# A minibinder against a phosphoribosyltransferase domain

The target was a phosphoribosyltransferase domain-containing protein from Actinomycetota, possibly just one domain of it.

Target sequence: MAEHEVLSWELFGTAARQLAADVVADGFAPDIILAIARGGLFVAGALGYALDVKNVHMMNVEYYTGVDERLDVPVMLPPMPSVVDLGGARVLIADDVADTGATLSFVRDFCAEHVAEVRCAVVYQKPPSTVDCEYVWRRTDRWIDFPWSS

Starting design, an 80-residue minibinder: DEEEYEEFKSEFLDILRRLFADLKENYGVTDMEFEVFKFQVRNIFKKYKEAIPDLSDEEAERIAEYLDENAEDLYDEIMQ

Co-folded model of the target and the binder:
Amino acid sequence: MAEHEVLSWELFGTAARQLAADVVADGFAPDIILAIARGGLFVAGALGYALDVKNVHMMNVEYYTGVDERLDVPVMLPPMPSVVDLGGARVLIADDVADTGATLSFVRDFCAEHVAEVRCAVVYQKPPSTVDCEYVWRRTDRWIDFPWSS
Amino acid sequence: DEEEYEEFKSEFLDILRRLFADLKENYGVTDMEFEVFKFQVRNIFKKYKEAIPDLSDEEAERIAEYLDENAEDLYDEIMQ
């Protein structure tokens, strides 16, 4: 199938407001929003304003195979969040899409060791994802055209 | 057995050292909080365990304990 899921900047604004409303309705009040770069930066910015959360951090994760072909290892690259800054917080992880869920699982595991509570918000979740995010705007199996990718 | 355990541990430590060396050289990862380092090591080992069918749960647990017990020494060697 050649059909794409198209997300315009305008529709993204609607999606972000709806995600924020879901967070509020669920009674979750995050202290920190943690963006997964790069697409999660857009989502975290929008949610930060919608939820009035100024404390926004990012995590840069790369998948690396160059050392051993048997390994596809997520690695955390600079800038890295400080565990002191995250300690004891209620953290909302923000990403654009949960495809396999591998990156979200890595970031959630990191948070779980150091924070009081962690939840995930994504614009899209795809069927292969092994992680079921608490806040998902739309589920789709299509290729997604994000407004920030050209 | 003990020889098998030592071989897996040695192989993993070699992978770990080479991976961090490459991260330093190619990605500029020359500094890392100790708690972040420990998390990275644990996660890299998780992937190694998943990739190595001959590694028993018992052997994997022993290596994980070794990594935890020697985390500060490994951090000093690899990141300093």

## The site

The binder covered the target's strand residues Tyr64 and Asp72 to Met76, the loops around Arg70 and from Leu77 to Ser82, and a helical face running from Phe106 to His114. It met them with two helices and adjoining loops.

All structures and binding changes here were predicted by computer, and none was measured. Each round made one substitution in the working design, the best one up to that point.

## The strands and the neighboring helix

Round 1 made L19M in the binder's first helix, where leucine had packed against the target's Tyr64 and Val67. The predicted effect on binding was favorable, and the substitution was carried forward. Methionine kept Tyr64 and reached Val73 in place of Val67, while the binder's Leu23 also settled against Tyr64. The longer, flexible side chain probably fitted this hydrophobic surface better, outweighing a few losses that included a hydrogen bond from the binder's Arg18 to the backbone of target Val67.

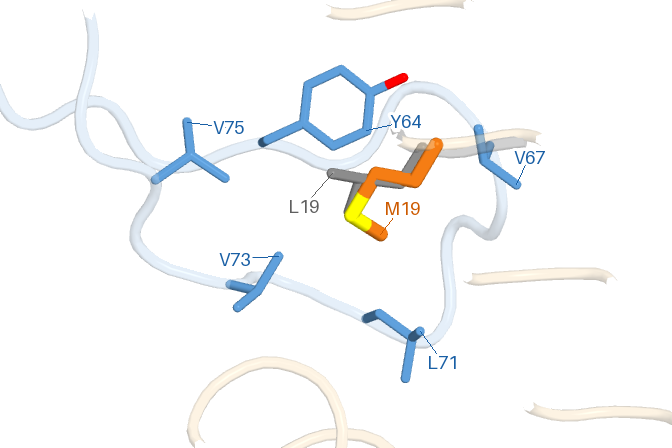
L19M near Tyr64, Val67 and Val73, with the old side chain in gray, the new one in orange and target residues in blue. Here and below, any dashes link polar atoms that lie close in one sampled model; some don't hold up in repeat predictions, and the text doesn't count them.

Round 2 made V36T in the second helix, where valine had rested on the target's Met76 and Phe110. Modelled binding improved, and Thr36 joined Met19 in the working design. Threonine touched the same residues, so the contacts did not explain the gain. It has nearly the shape of valine, with a hydroxyl in place of one methyl group.

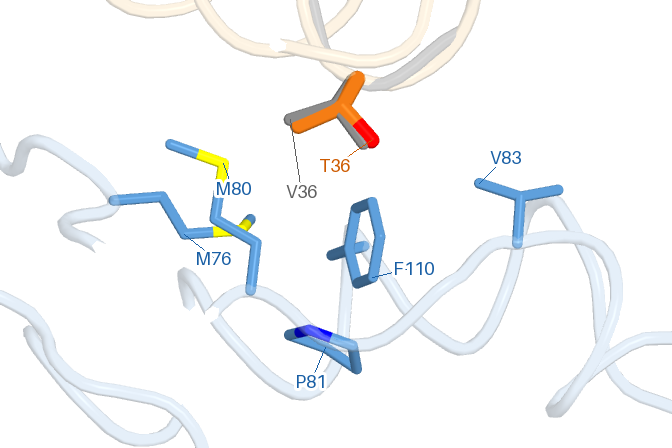
V36T with the target's Met76, Val83 and Phe110.

Round 3 tried N43Y, replacing a second-helix asparagine that lay against the target's Phe106. The variant was expected to bind about as avidly as before and was not kept. Tyrosine added the target's Pro74 and Asp109, while the binder's Lys47 left target Asp72. There was apparently room for a ring, but little to gain by filling it.

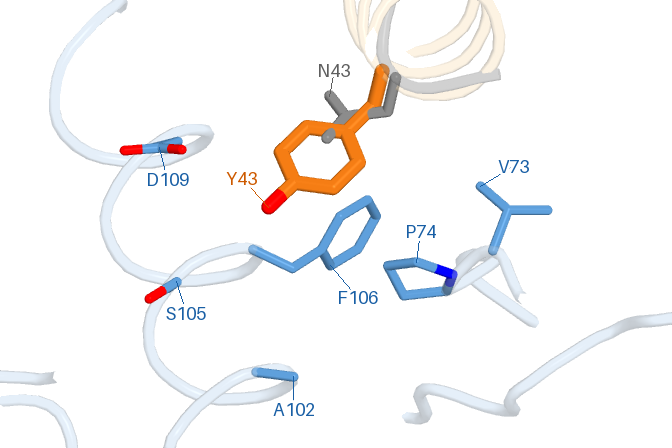
N43Y with the target's Pro74, Phe106 and Asp109.

## Along the Val67 loop and the strands

Round 4 tested I15V in the first helix, where isoleucine only grazed the target's Val67, Asp68, Arg70 and Leu71. It did essentially nothing to computed binding, and the working design stood. Valine still brushed Val67 and Leu71, and the salt bridge from the binder's Glu11 to target Arg70 disappeared. So loose a contact probably had little to lose from a smaller side chain.

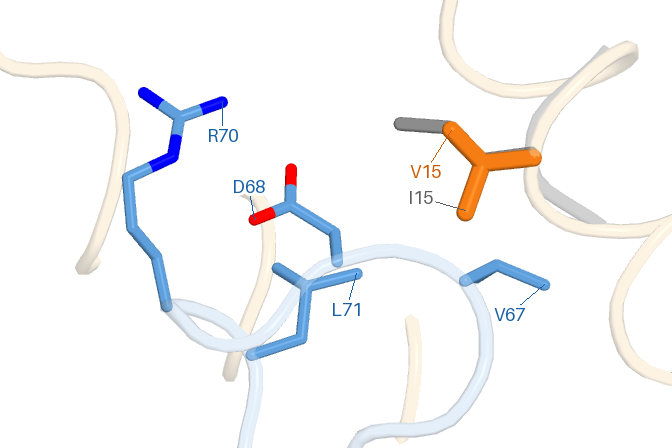
I15V beside the target's Val67, Asp68, Arg70 and Leu71.

Round 5 made K47Y in the second helix, where lysine lay across the target's Asp72 and Val73. This was binding-neutral in the model and was left behind. Tyrosine kept both contacts and added Pro74. Either a ring or the long hydrocarbon stem of lysine could seemingly cover this strand, with no particular need for a positive charge.

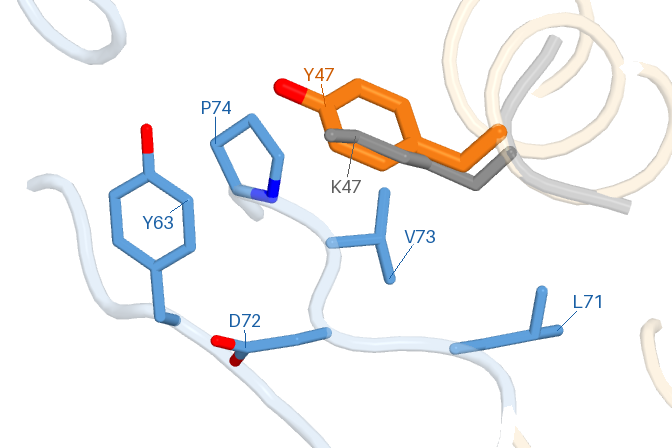
K47Y with the target's Asp72, Val73 and Pro74.

Round 6 tried L23M, changing a first-helix leucine that spanned the target's Tyr64 and Val75. The computed effect was detrimental, so leucine stayed. Methionine held Val75 but lost Tyr64. The exchange that had helped at binder position 19 did not transfer, probably because the branched shape of leucine was what let it meet both residues here.

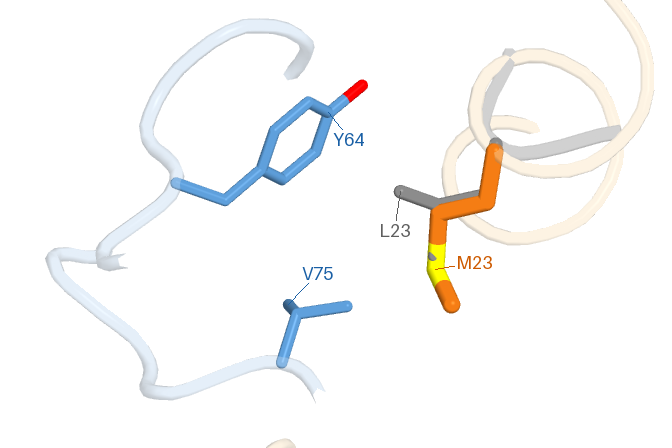
L23M with the target's Tyr64 and Val75.

Round 7 made I15E, placing an acid where isoleucine had skimmed the target's loop from Val67 to Leu71. Predicted binding held, and the variant was not adopted. Glutamate sat near the like charge of target Asp68, the bridge to Arg70 was again lost, and the binder's Met19 traded Val73 for Leu71. Tolerance of both valine and glutamate suggested that position 15 contributed little.

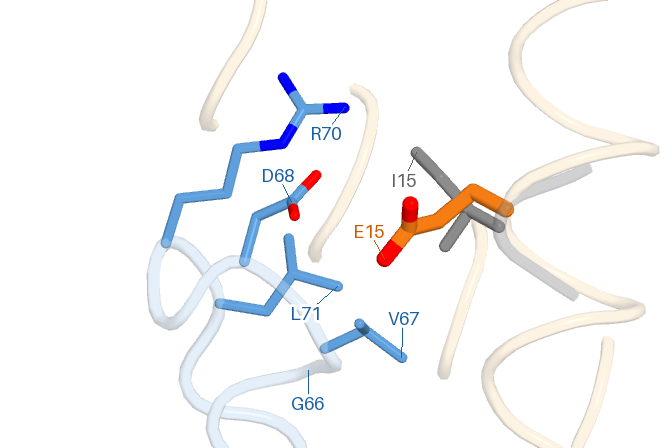
I15E near the target's Val67, Asp68 and Arg70.

Round 8 tested R18S in the first helix, where arginine leaned on the target's Val67. The model suggested much the same affinity, and arginine was retained. Serine still touched Val67. Arginine had lost its backbone hydrogen bond in round 1, which may be why its length and charge were dispensable.

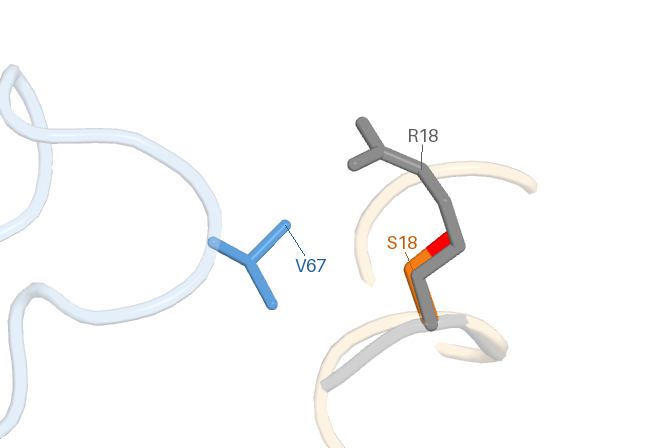
R18S beside the target's Val67.

## The Ser82 loop and the Phe106 helix

Round 9 made E33K in the loop before the binder's second helix. Glutamate had packed against the target's Ser82 and hydrogen-bonded to both that residue and the backbone of Val83. The variant reduced predicted binding and was dropped. Lysine found no stable partner, and the binder's Glu35, Thr36 and Phe39 lost contact with the target's His114, Phe110 and Glu113, respectively. Its ammonium group cannot accept hydrogen bonds as a carboxylate does, so the substitution probably removed an anchor that also positioned the helix.

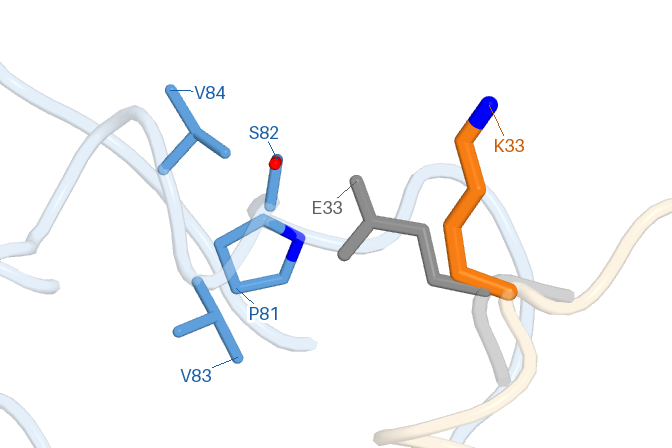
E33K with the target's Ser82 and Val83.

Round 10 tried F39M in the second helix, where phenylalanine covered the target's Phe106, Asp109, Phe110 and Glu113. This was a loss for modelled binding, and phenylalanine stayed. Methionine reached only the two target phenylalanines. A narrow chain probably could not replace a broad ring on this helical face.

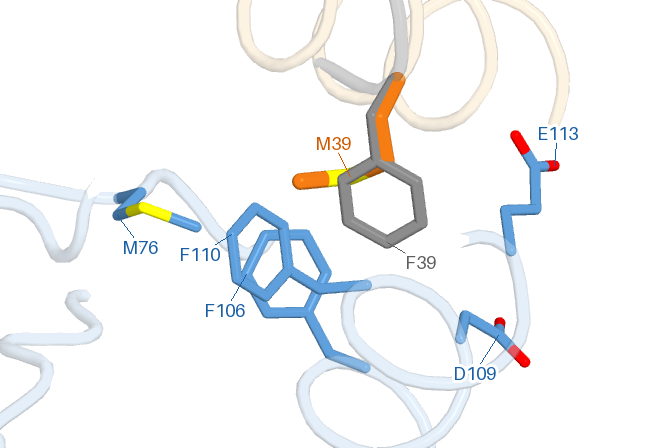
F39M with the target's Phe106, Asp109, Phe110 and Glu113.

Round 11 made F39Y, adding a hydroxyl to the ring that sat on that same face. The predicted effect was neutral, and the working design was unchanged. Tyrosine preserved the packing and formed hydrogen bonds to the backbone of the target's Phe106 and Phe110. Taken with the methionine result, this pointed to the ring as the useful feature. The new bonds may only have repaid the cost of taking the hydroxyl out of water.

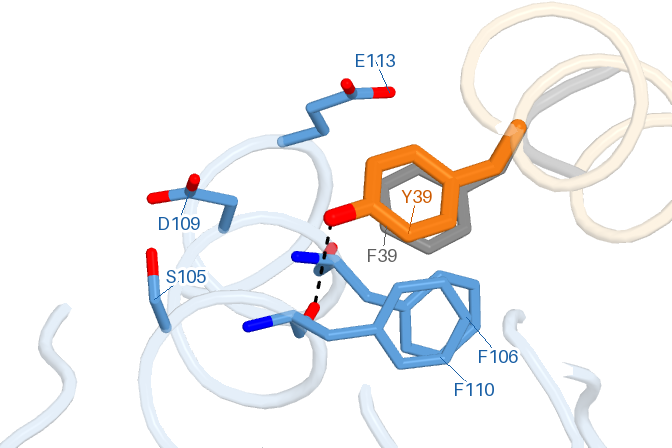
F39Y with the target's Phe106, Asp109, Phe110 and Glu113.

## Around Arg70 and Tyr64

Round 12 tested I52Q in the loop after the second helix, where isoleucine had only fleeting contact with the target's Arg70. Computed binding held steady, and the substitution was not kept. Glutamine was just as distant, suggesting that polarity mattered little at this edge.

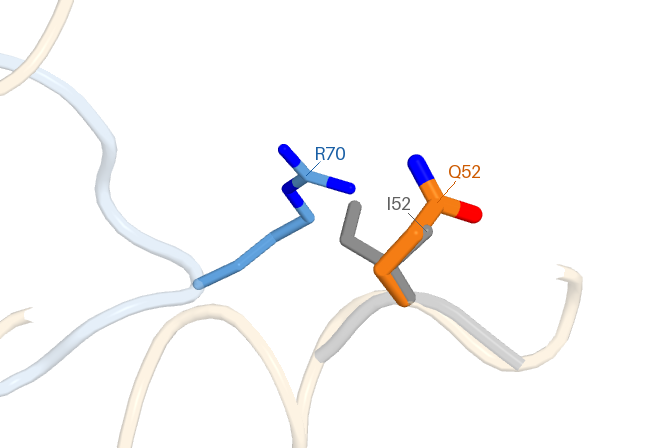
I52Q near the target's Arg70.

Round 13 made E11Q in the first helix, neutralizing the glutamate that formed a salt bridge with the target's Arg70. The variant was expected to bind much as before and was set aside. Glutamine made no lasting contact, and the binder's Ala51 also left Arg70. Salt bridges at an interface's rim compete with water, which could explain why this one counted for little.

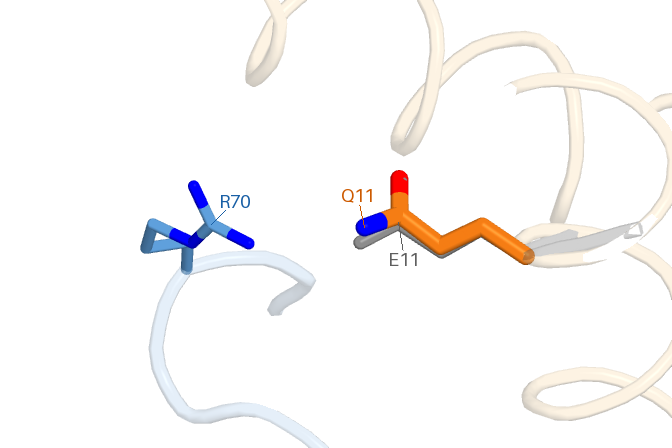
E11Q near the target's Arg70.

Round 14 tried L23Q, putting a polar amide in place of the leucine on the target's Tyr64 and Val75. It reduced predicted binding sharply and was rejected. Like methionine, glutamine kept only Val75. This time the binder's Gln40 also lost its packing on Val75 and its hydrogen bond to the backbone of target Met76, and new contacts elsewhere did not compensate. A polar group in this hydrophobic patch probably added to the cost of losing leucine's shape by unsettling its neighbors.

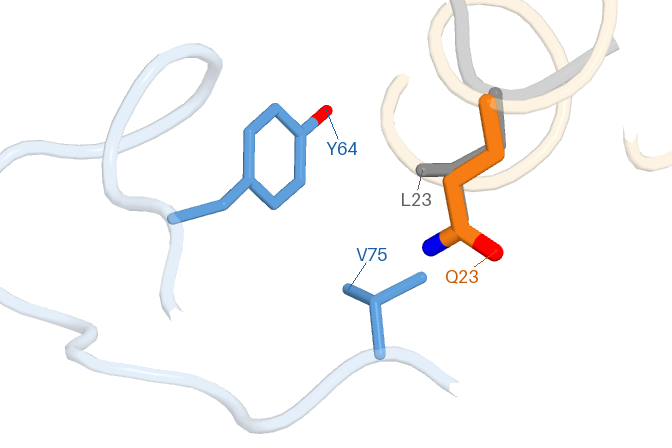
L23Q with the target's Tyr64 and Val75.

Round 15 made I52Y, enlarging the loop isoleucine that just brushed the target's Arg70. It was binding-neutral by prediction and was not carried forward. Tyrosine packed on Arg70 and hydrogen-bonded to it and to target Asp68, while the salt bridge from the binder's Glu11 vanished. As with glutamine at this position, the result suggested that the target's loop offered little reward.

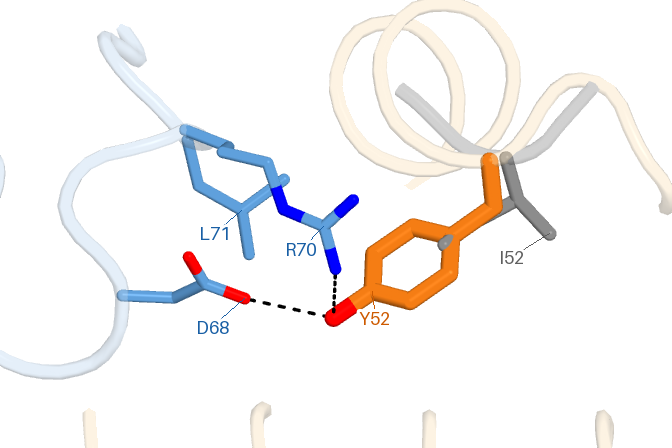
I52Y with the target's Asp68, Arg70 and Leu71.

## The Met80 and Arg70 loops

Round 16 tested M32L in the loop between the two helices, where methionine rested on the target's Met80. The modelled effect was detrimental, so methionine remained. Leucine still touched Met80, and the binder's Phe39 gained target Met76, leaving the contacts with no clear explanation for the decline.

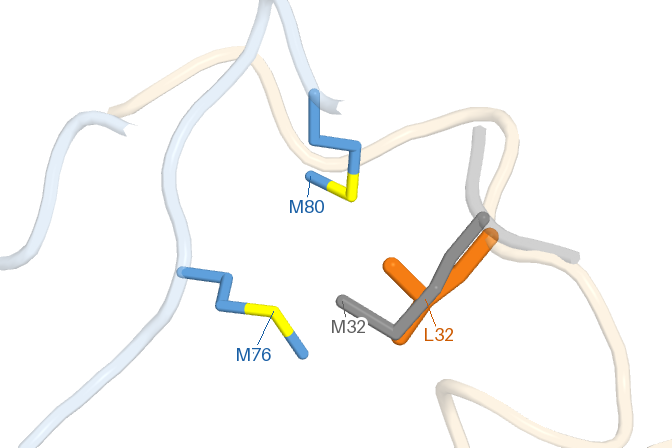
M32L with the target's Met76 and Met80.

Round 17 made V29W in the same binder loop, where valine packed on the target's Pro78. Predicted binding worsened, and the variant was discarded. Tryptophan spread over the target's Met76, Leu77, Pro78 and Met80 and hydrogen-bonded to the Met76 backbone. However, the binder's Met32 lost Met80 and its Met19 lost Val73. The bulky ring probably won its contacts by displacing others that fitted better.

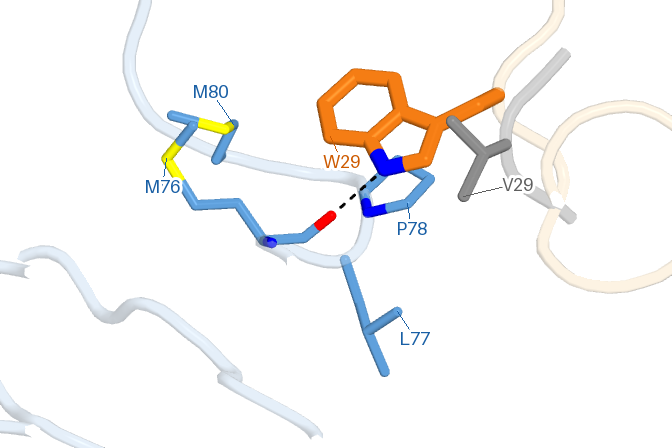
V29W with the target's Met76, Leu77, Pro78 and Met80.

Round 18 tried E11K, reversing the charge of the glutamate paired with the target's Arg70. The binder was expected to hold the target about as well as before, and the working design stood. Lysine had no consistent contact and may simply have turned toward solvent. Together with E11Q, this suggested that the salt bridge was optional.

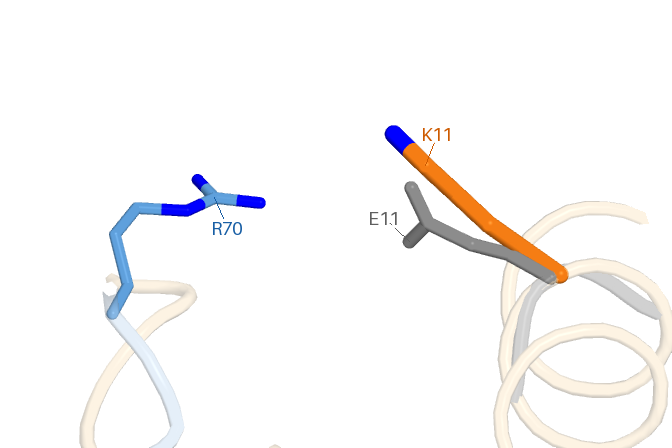
E11K near the target's Arg70.

## The resulting design

The best design carried L19M+V36T. It was predicted to bind far better than the starting design, with an interface modelled at high confidence.

Final sequence: DEEEYEEFKSEFLDILRRMFADLKENYGVTDMEFETFKFQVRNIFKKYKEAIPDLSDEEAERIAEYLDENAEDLYDEIMQ

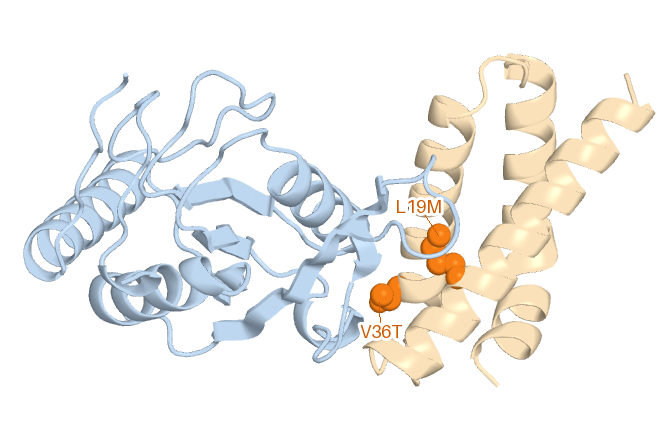
The whole final complex, with the target in pale blue, the binder in pale orange and the side chains changed from the start as orange spheres.

## What the target wants

The predictions favored well-fitted hydrophobic side chains on the target's Tyr64, Val73 and Val75, namely methionine at binder position 19 and leucine at 23. The target's Phe106 and Phe110 were best met by an aromatic ring at 39, either phenylalanine or tyrosine, and threonine was preferred to valine at 36. In the binder's connecting loop, the model favored glutamate at 33 to hydrogen-bond with the target's Ser82 and Val83, methionine at 32 against Met80, and a compact valine at 29 against Pro78. The binder's Asp22, Tyr27, Gln40 and Arg42 also made contacts, but their importance went untested.

Binder positions 11, 15, 18, 43, 47 and 52 tolerated every substitution tried without a predicted gain, and extra contacts around the target's Arg70 earned nothing. The predictions argued most strongly against a polar residue at 23. They also disfavored methionine there, lysine at 33, loss of the ring at 39, leucine at 32 and the bulk of tryptophan at 29.